Minibinder mutations against an acyl carrier protein

The target is an acyl carrier protein from Eubacteriales.

Target sequence: MIQVIKKLLGEYTGVDYWTIHGDMHLEDDLMLDENDVYDILNDIEEYFGVQFEEEGTEIIYVEDLIAYVKKEL

Starting binder: STLRGKRMRAQRKMFAAMVKDTKRKNPGAPITEAMFDGFSEAEIKKILSGYLPRLYPEYLREDAADEAQLGPLTAAEKHERRVARRQQ

Predicted starting complex, target first:
């Protein structure tokens, strides 16, 4: 699960996935905007065959994204 | 709007941040943001993937120094201080 998320982040950021760390800031370190995060979440839903329901959760750091997906799976 | 387009936009921004960081540490460094246009996507990926692993240990050292002086900081406070240092 974590490796899938980092590989998707790698595809959107254009860096090798193993260089991505949990405390990196999605916007300021990885240059991803809110729309990119929505697209990444959609890709994760498709990969796992689920539909995320939680709204209003702030996803700011890579670790927030991992925690969000872990909770929804 | 395409994945490739999003990736190039992210890479451009990250390359610009790397150039700023490099010039802050070495004002005479012969690197510019415009050099991004002279590299292929694969070359940019290699450059940025070499840069990120050097940057992160610096953040850890800076955070430790701040917490020694100020006491425990939240992730948001740490991030704000990192941003402020990079703008000076």
């Amino acid at each position: 699960m974590i490796q899938v998320i980092k590989k998707l982040l790698g595809e959107y950021t254009g860096v090798d996935y193993w260089t991505i760390h949990g405390d990196m800031h999605l916007e300021d370190d990885l240059m991803l905007d809110e729309n990119d995060v929505y697209d990444i979440l959609n890709d994760i839903e498709e990969y796992f065959g689920v539909q995320f329901e939680e709204e209003g959760t702030e996803i700011i750091y890579v670790e927030d994204l991992i925690a969000y997906v872990k909770k929804e799976l | 709007s395409t994945l490739r387009g999003k990736r190039m936009r992210a890479q451009r921004k990250m390359f610009a941040a790397m150039v700023k960081d490099t010039k802050r540490k070495n004002p005479g460094a012969p690197i510019t943001e415009a050099m991004f246009d002279g590299f292929s996507e694969a070359e940019i990926k290699k450059i940025l993937s070499g840069y990120l692993p050097r940057l992160y240990p610096e953040y850890l050292r800076e955070d430790a120094a701040d917490e020694a002086q100020l006491g425990p900081l939240t992730a948001a406070e740490k991030h704000e201080r990192r941003v402020a240092r990079r703008q000076q």

All structures here are modelled, and every effect on binding is a prediction from them, not a measurement.

1. L3H, in the binder's helix 1, is predicted to be deleterious. Leu3 rests against the target's Glu11 and Tyr12. Histidine stays on Tyr12 and hydrogen-bonds to it and to the target's Asp43, but lets go of Glu11. The new polar bonds apparently do not repay the lost nonpolar fit, so the starting design remains the incumbent.

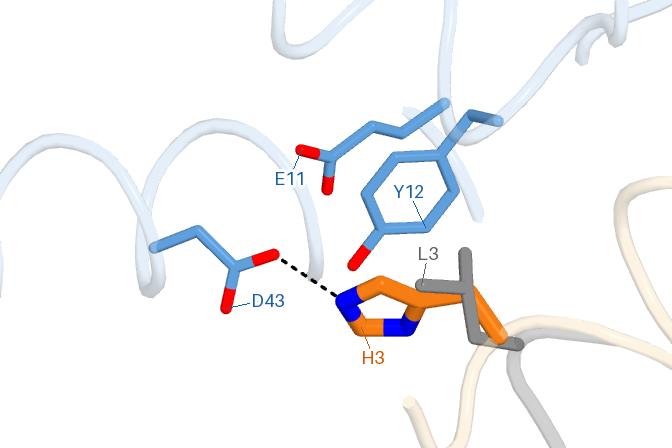
L3H beside the target's Glu11, Tyr12 and Asp43, with the old side chain gray, the new one orange and target residues blue. Dashes in these pictures mark polar contacts in a single prediction; the description keeps to bonds found in a majority of the models.

2. L48Y, in helix 3, gives a large predicted loss. Leu48 leans on the target's Val15, whereas tyrosine finds no lasting partner. Despite some new contacts elsewhere, the binder's Ala10 leaves the target's Thr13, and its Gln11 loses a hydrogen bond to the backbone of the target's Gly14. The ring may be too bulky for this spot.

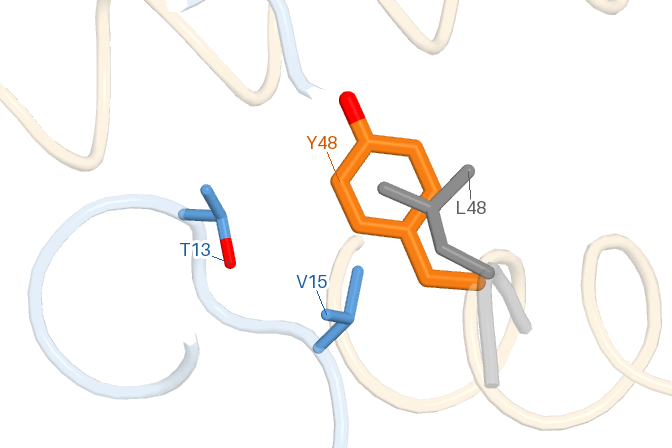
L48Y with the target's Thr13 and Val15.

3. Q11N, in helix 1, makes the design much less likely to bind, by the model. Gln11 lies against the target's Gly14 and hydrogen-bonds to its backbone. Asparagine has the same amide on a shorter arm and may not reach, though the variant cannot be placed reliably enough to check.

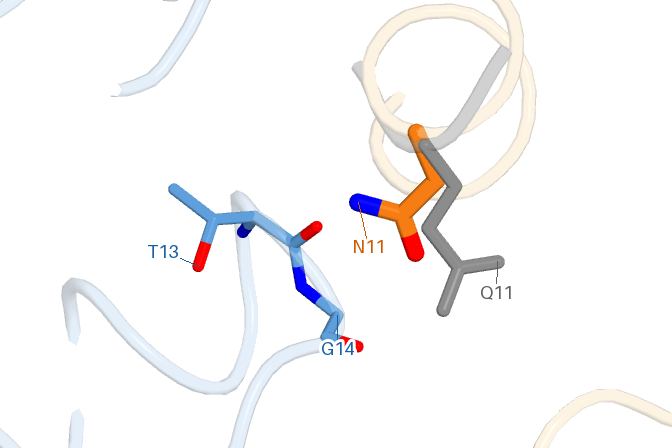
Q11N laid onto the earlier design's pose, near the target's Thr13 and Gly14.

4. Y51W, in helix 3, is predicted to be beneficial. Neither ring keeps a consistent contact with the target, and the neighbouring binder residue Leu52 actually loses touch with the target's Val15 and Thr19. The contacts do not explain this gain, though the larger ring might help the binder's own fold. The Trp51 design becomes the incumbent.

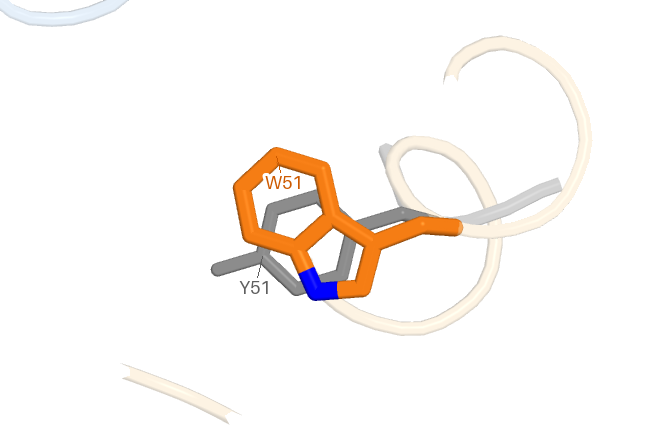
Y51W, with no target residue close enough to be drawn.

5. With A76L, in helix 4, the design is expected to be a far weaker binder. Ala76 only grazes the target's Tyr61, and with leucine the model settles on no dependable arrangement. Possibly there is room here only for a small side chain.

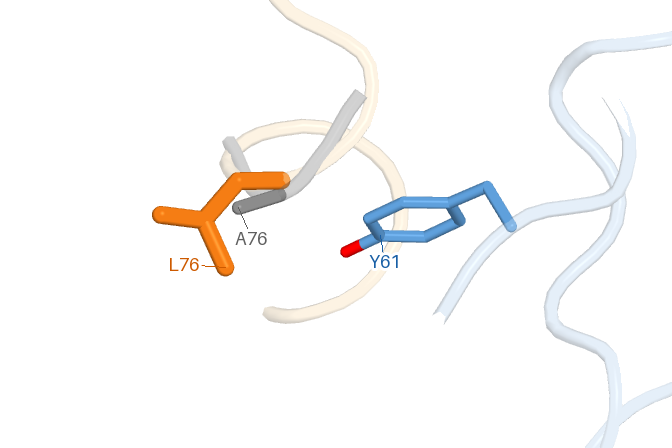
A76L next to the target's Tyr61.

6. Q11R, in helix 1, is predicted to be strongly deleterious. Arginine still touches the target's Gly14 and adds Thr13, but its hydrogen bond goes to the backbone of Glu11 instead of Gly14. Meanwhile the binder's Arg7 loses its own bond to that Glu11 backbone, and the binder's Lys6 loses its salt bridge to the target's Asp36. With both a shorter and a longer replacement faring badly, glutamine's reach seems well matched to the site.

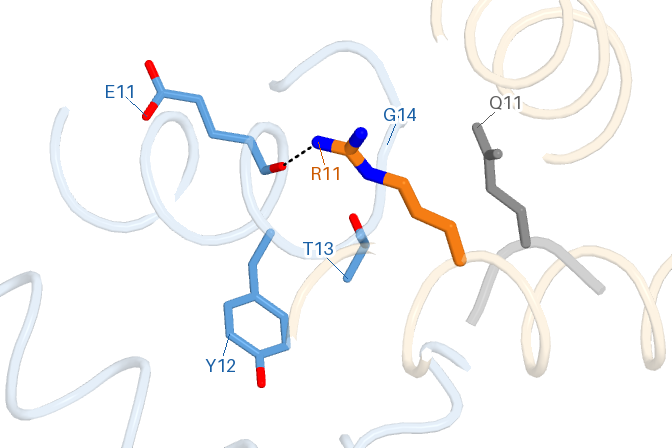
Q11R with the target's Glu11, Tyr12, Thr13 and Gly14.

7. R7I, also in helix 1, brings a large predicted loss. Arg7 lies along the target's Tyr12 and Gly14 and donates a hydrogen bond to the Glu11 backbone. Isoleucine touches Glu11 and Tyr12, but its side chain has no donor and no longer meets Gly14. Nonpolar contact alone seems a poor substitute.

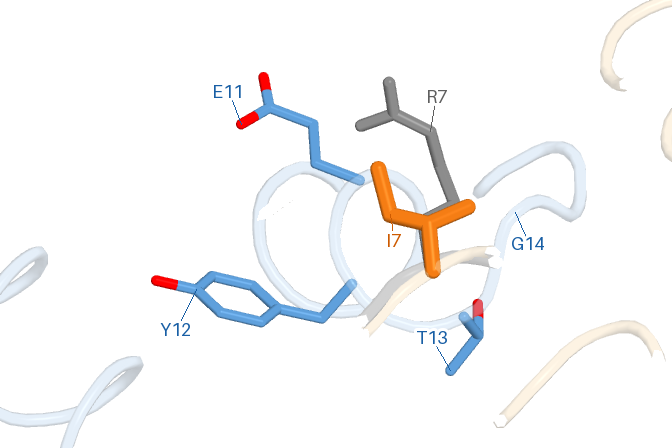
R7I alongside the target's Glu11, Tyr12, Thr13 and Gly14.

8. After A10S, in helix 1, the design is much less likely to bind, by the model. The methyl of Ala10 sits against the target's Thr13, a contact serine does not hold. The binder shifts position, and its Tyr56 comes away from the target's Asp23. A hydroxyl may be unwelcome in a snug spot, and serine also favors helices less than alanine does.

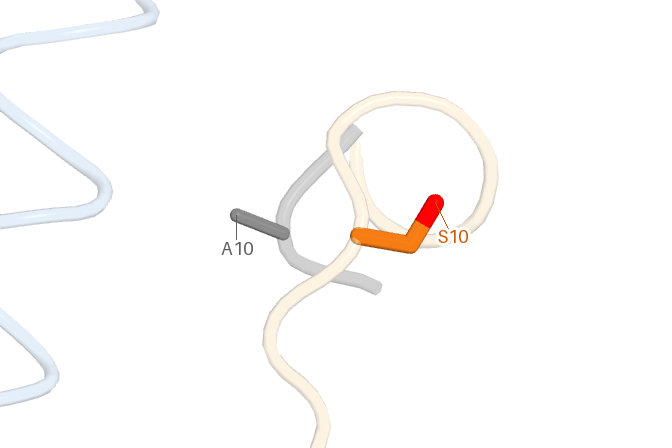
A10S, with the old binder laid onto the new pose and no target residue close enough to be drawn.

9. Y56W, in helix 3, yields a predicted gain. Tyr56 lies against the target's His21, Asp23 and Met24 and hydrogen-bonds to Asp23. Tryptophan gives up that bond but covers the same residues and extends to Asp29. The binder's Leu52 also moves from the target's Met24 back to Val15 and Thr19. Broad coverage appears to be worth more than the hydroxyl, and the incumbent now carries both Trp51 and Trp56.

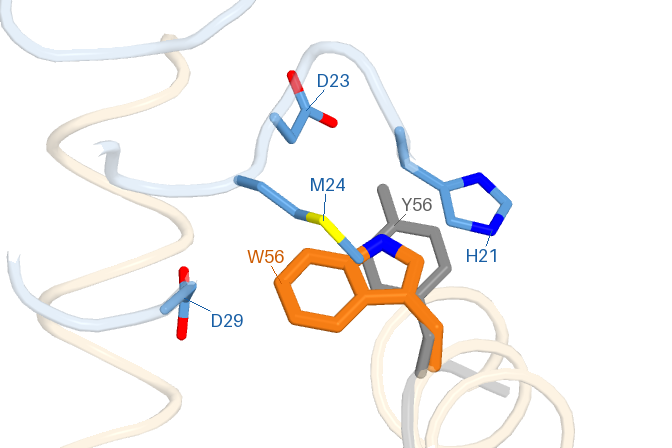
Y56W against the target's His21, Asp23, Met24 and Asp29.

10. L52F, in helix 3, is expected to make a much weaker binder. Leu52 nestles against the target's Val15 and Thr19, and the phenylalanine variant has no trustworthy docked structure. A rigid, flat ring may not fit where a branched aliphatic chain does.

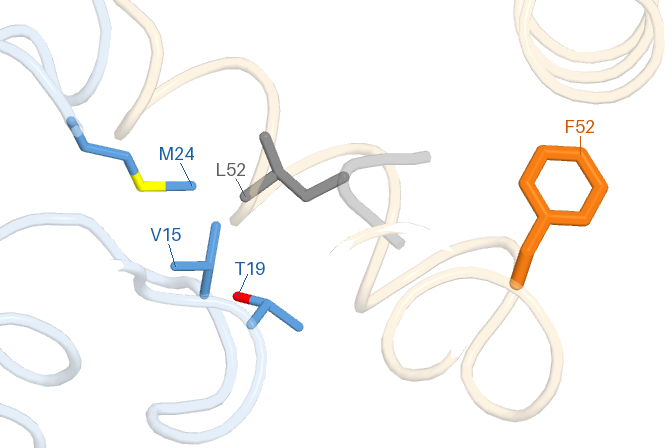
L52F laid onto the earlier design's pose, near the target's Val15, Thr19 and Met24.

11. K13R, in helix 1, is predicted to be neutral. Both side chains lie against the target's Met31, presumably because each offers a long hydrocarbon stem beneath its positive tip. The incumbent keeps Lys13.

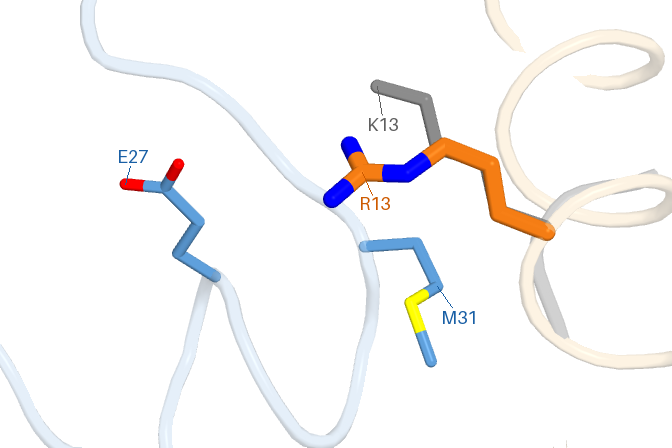
K13R with the target's Glu27 and Met31.

12. For L52Q, in helix 3, the predicted loss is large. Leucine's contacts with the target's Val15 and Thr19 give way to a complex the model is unsure of. Glutamine is close in size but polar, so together with L52F this suggests that the site needs both leucine's shape and its greasiness.

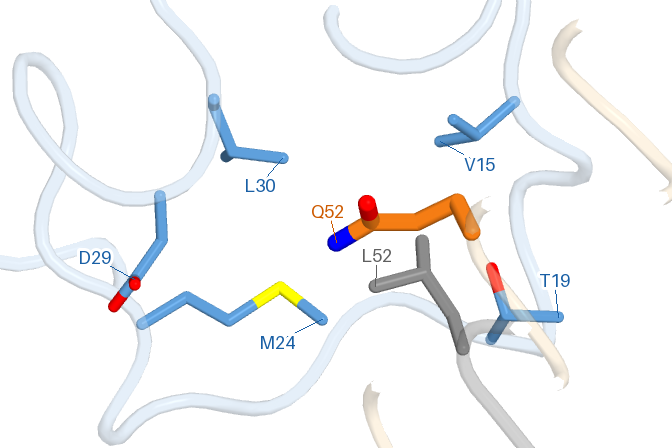
L52Q among the target's Val15, Thr19, Met24, Asp29 and Leu30.

13. L60F, in helix 3, leaves the design far less likely to bind, by the model. Leu60 has no persistent contact with the target, yet the variant cannot be docked convincingly. The contacts offer no explanation, although the ring could disturb the binder's own packing.

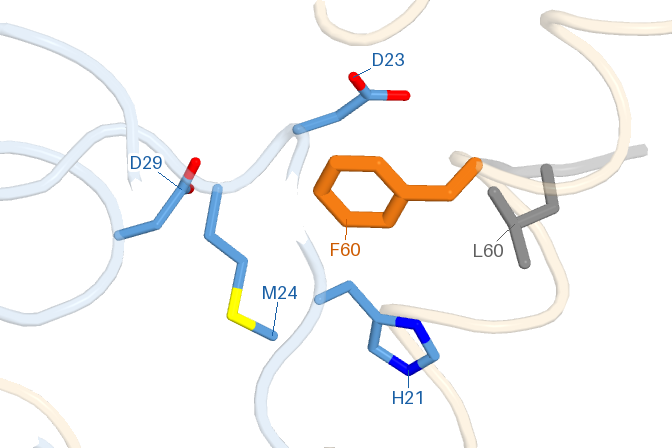
L60F laid onto the earlier design's pose, near the target's His21, Asp23, Met24 and Asp29.

14. W56F, in helix 3, is predicted to be highly deleterious. Phenylalanine keeps the target's His21, Asp23 and Met24 but falls short of Asp29. The binder's Leu48 and Leu52 both leave the target's Val15, with Leu52 also trading Thr19 for Met24. Tryptophan outdoes both smaller rings, plausibly because its breadth helps seat the whole helix.

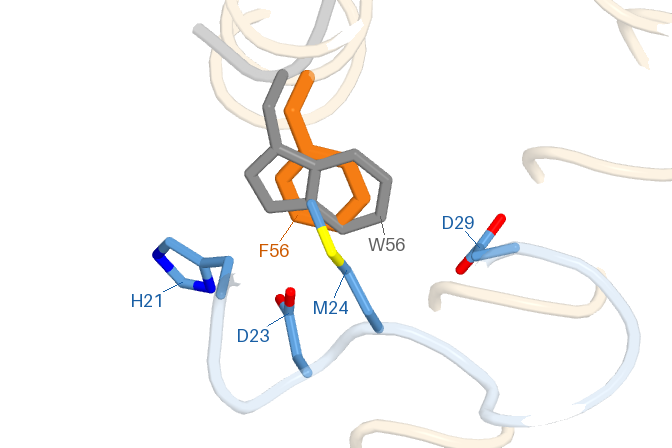
W56F against the target's His21, Asp23, Met24 and Asp29.

15. A10L, in helix 1, is expected to produce a much weaker binder. Alanine touches only the target's Thr13, while leucine also reaches Tyr12, Met31 and Leu32, and the binder's Leu3 slips off the target's Glu11. The extra contacts may reflect crowding. Taken with A10S, this points to a position that should be both small and nonpolar.

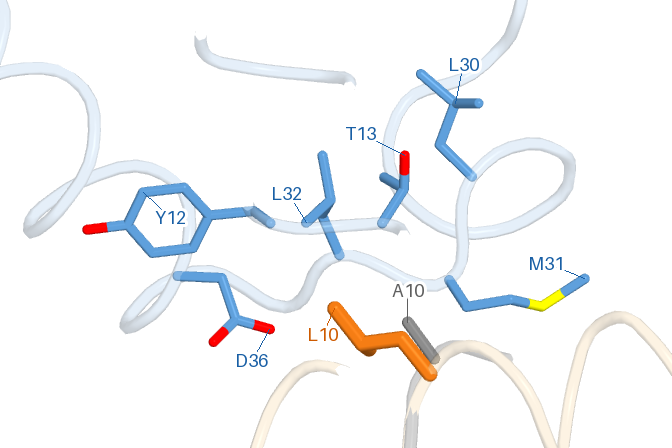
A10L among the target's Tyr12, Thr13, Met31 and Leu32.

16. A76I, in helix 4, comes with a large predicted loss. Alanine and isoleucine both touch the target's Tyr61, and the only contact lost is between the binder's Leu3 and the target's Glu11. That hardly accounts for the size of the effect, but as with leucine, added bulk seems poorly tolerated.

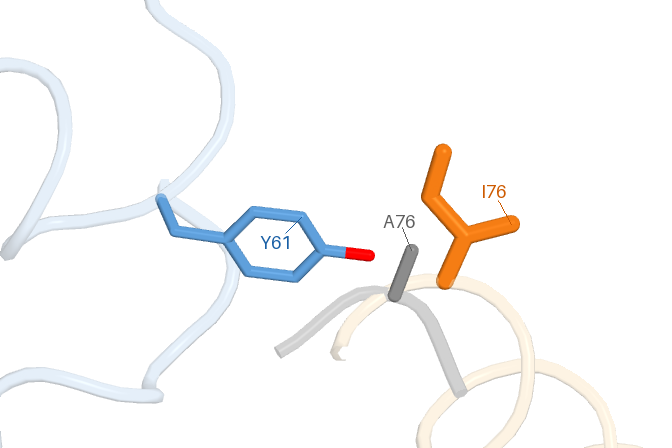
A76I next to the target's Tyr61.

17. K6S, in helix 1, makes binding far less likely, by the model. Lys6 lies along the target's Tyr12 and forms salt bridges with Asp36 and Asp39, whereas serine manages only a hydrogen bond to Asp36. The binder's Ala10 and Gln11 also lose their contact with the target's Thr13 and hydrogen bond to its Gly14, respectively. This acidic patch probably calls for both length and positive charge.

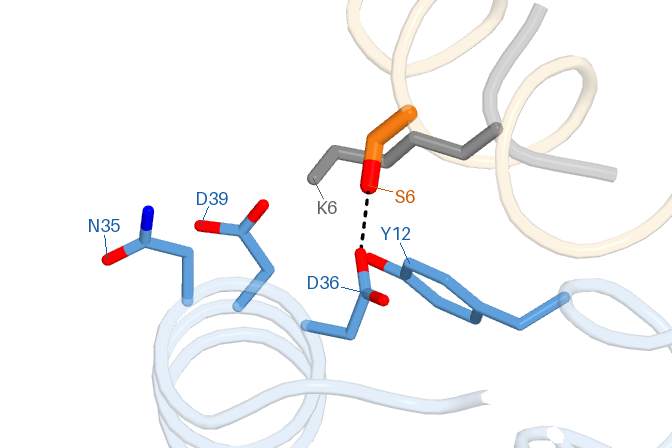
K6S with the target's Tyr12, Asn35, Asp36 and Asp39.

18. M14F, in helix 1, is predicted to be deleterious. Met14 fits against the target's Val15 and Leu30, and phenylalanine adds Asp29 and Met31. However, the binder's Lys45 leaves the target's Gly14 and Val15, and its Ser49 loses a hydrogen bond to the backbone of the target's Asp16. The stiff ring may nudge helix 3 out of place where flexible methionine adapts.

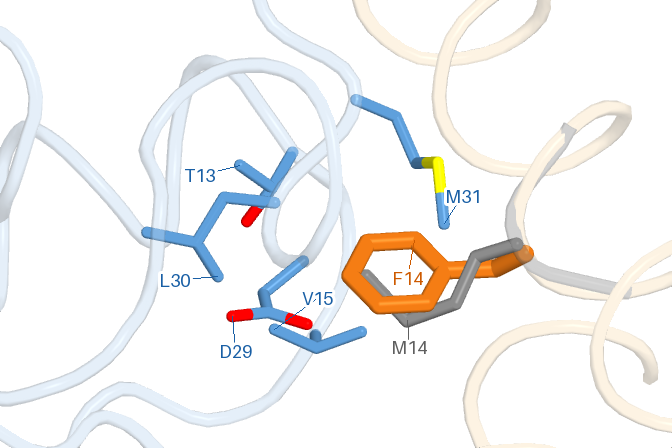
M14F with the target's Val15, Asp29, Leu30 and Met31.

The best design overall carries Y51W and Y56W. It is expected to be a much stronger binder than the starting design, and its interface is modelled with confidence.

Final binder: STLRGKRMRAQRKMFAAMVKDTKRKNPGAPITEAMFDGFSEAEIKKILSGWLPRLWPEYLREDAADEAQLGPLTAAEKHERRVARRQQ

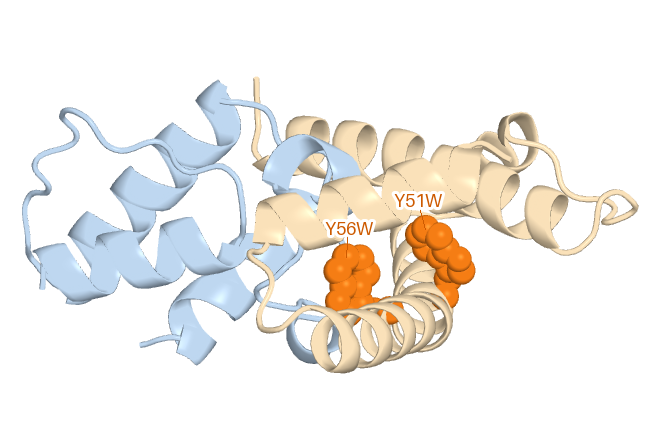
The final complex, with the target pale blue, the binder pale orange and the side chains that differ from the start as orange spheres.

So what does this target want? On the binder's helix 1, the predictions favor a long positive side chain, Lys6, for the target's Asp36 and Asp39, and donors of the right reach, Arg7 and Gln11, for the backbone of its Glu11 and Gly14. They also favor nonpolar Leu3, small Ala10 and flexible Met14, while position 13 accepts lysine or arginine.

On helix 3, they favor leucines at 48 and 52 against the target's Val15, and a broad tryptophan at 56 over its His21, Asp23, Met24 and Asp29. Trp51 and Leu60 are preferred for reasons the contacts do not reveal. The binder's Lys45 and Ser49 engage the target's Asp16, and its His79 hydrogen-bonds to the target's Asp28, but none of these was varied.

The changes to avoid, by the model, are aromatic rings at binder positions 14, 48, 52 and 60, polar replacements at 3, 10 and 52, added bulk at 10 and 76, and a smaller ring at 56. Touching more of the target is not enough for a predicted gain, particularly when it costs contacts elsewhere.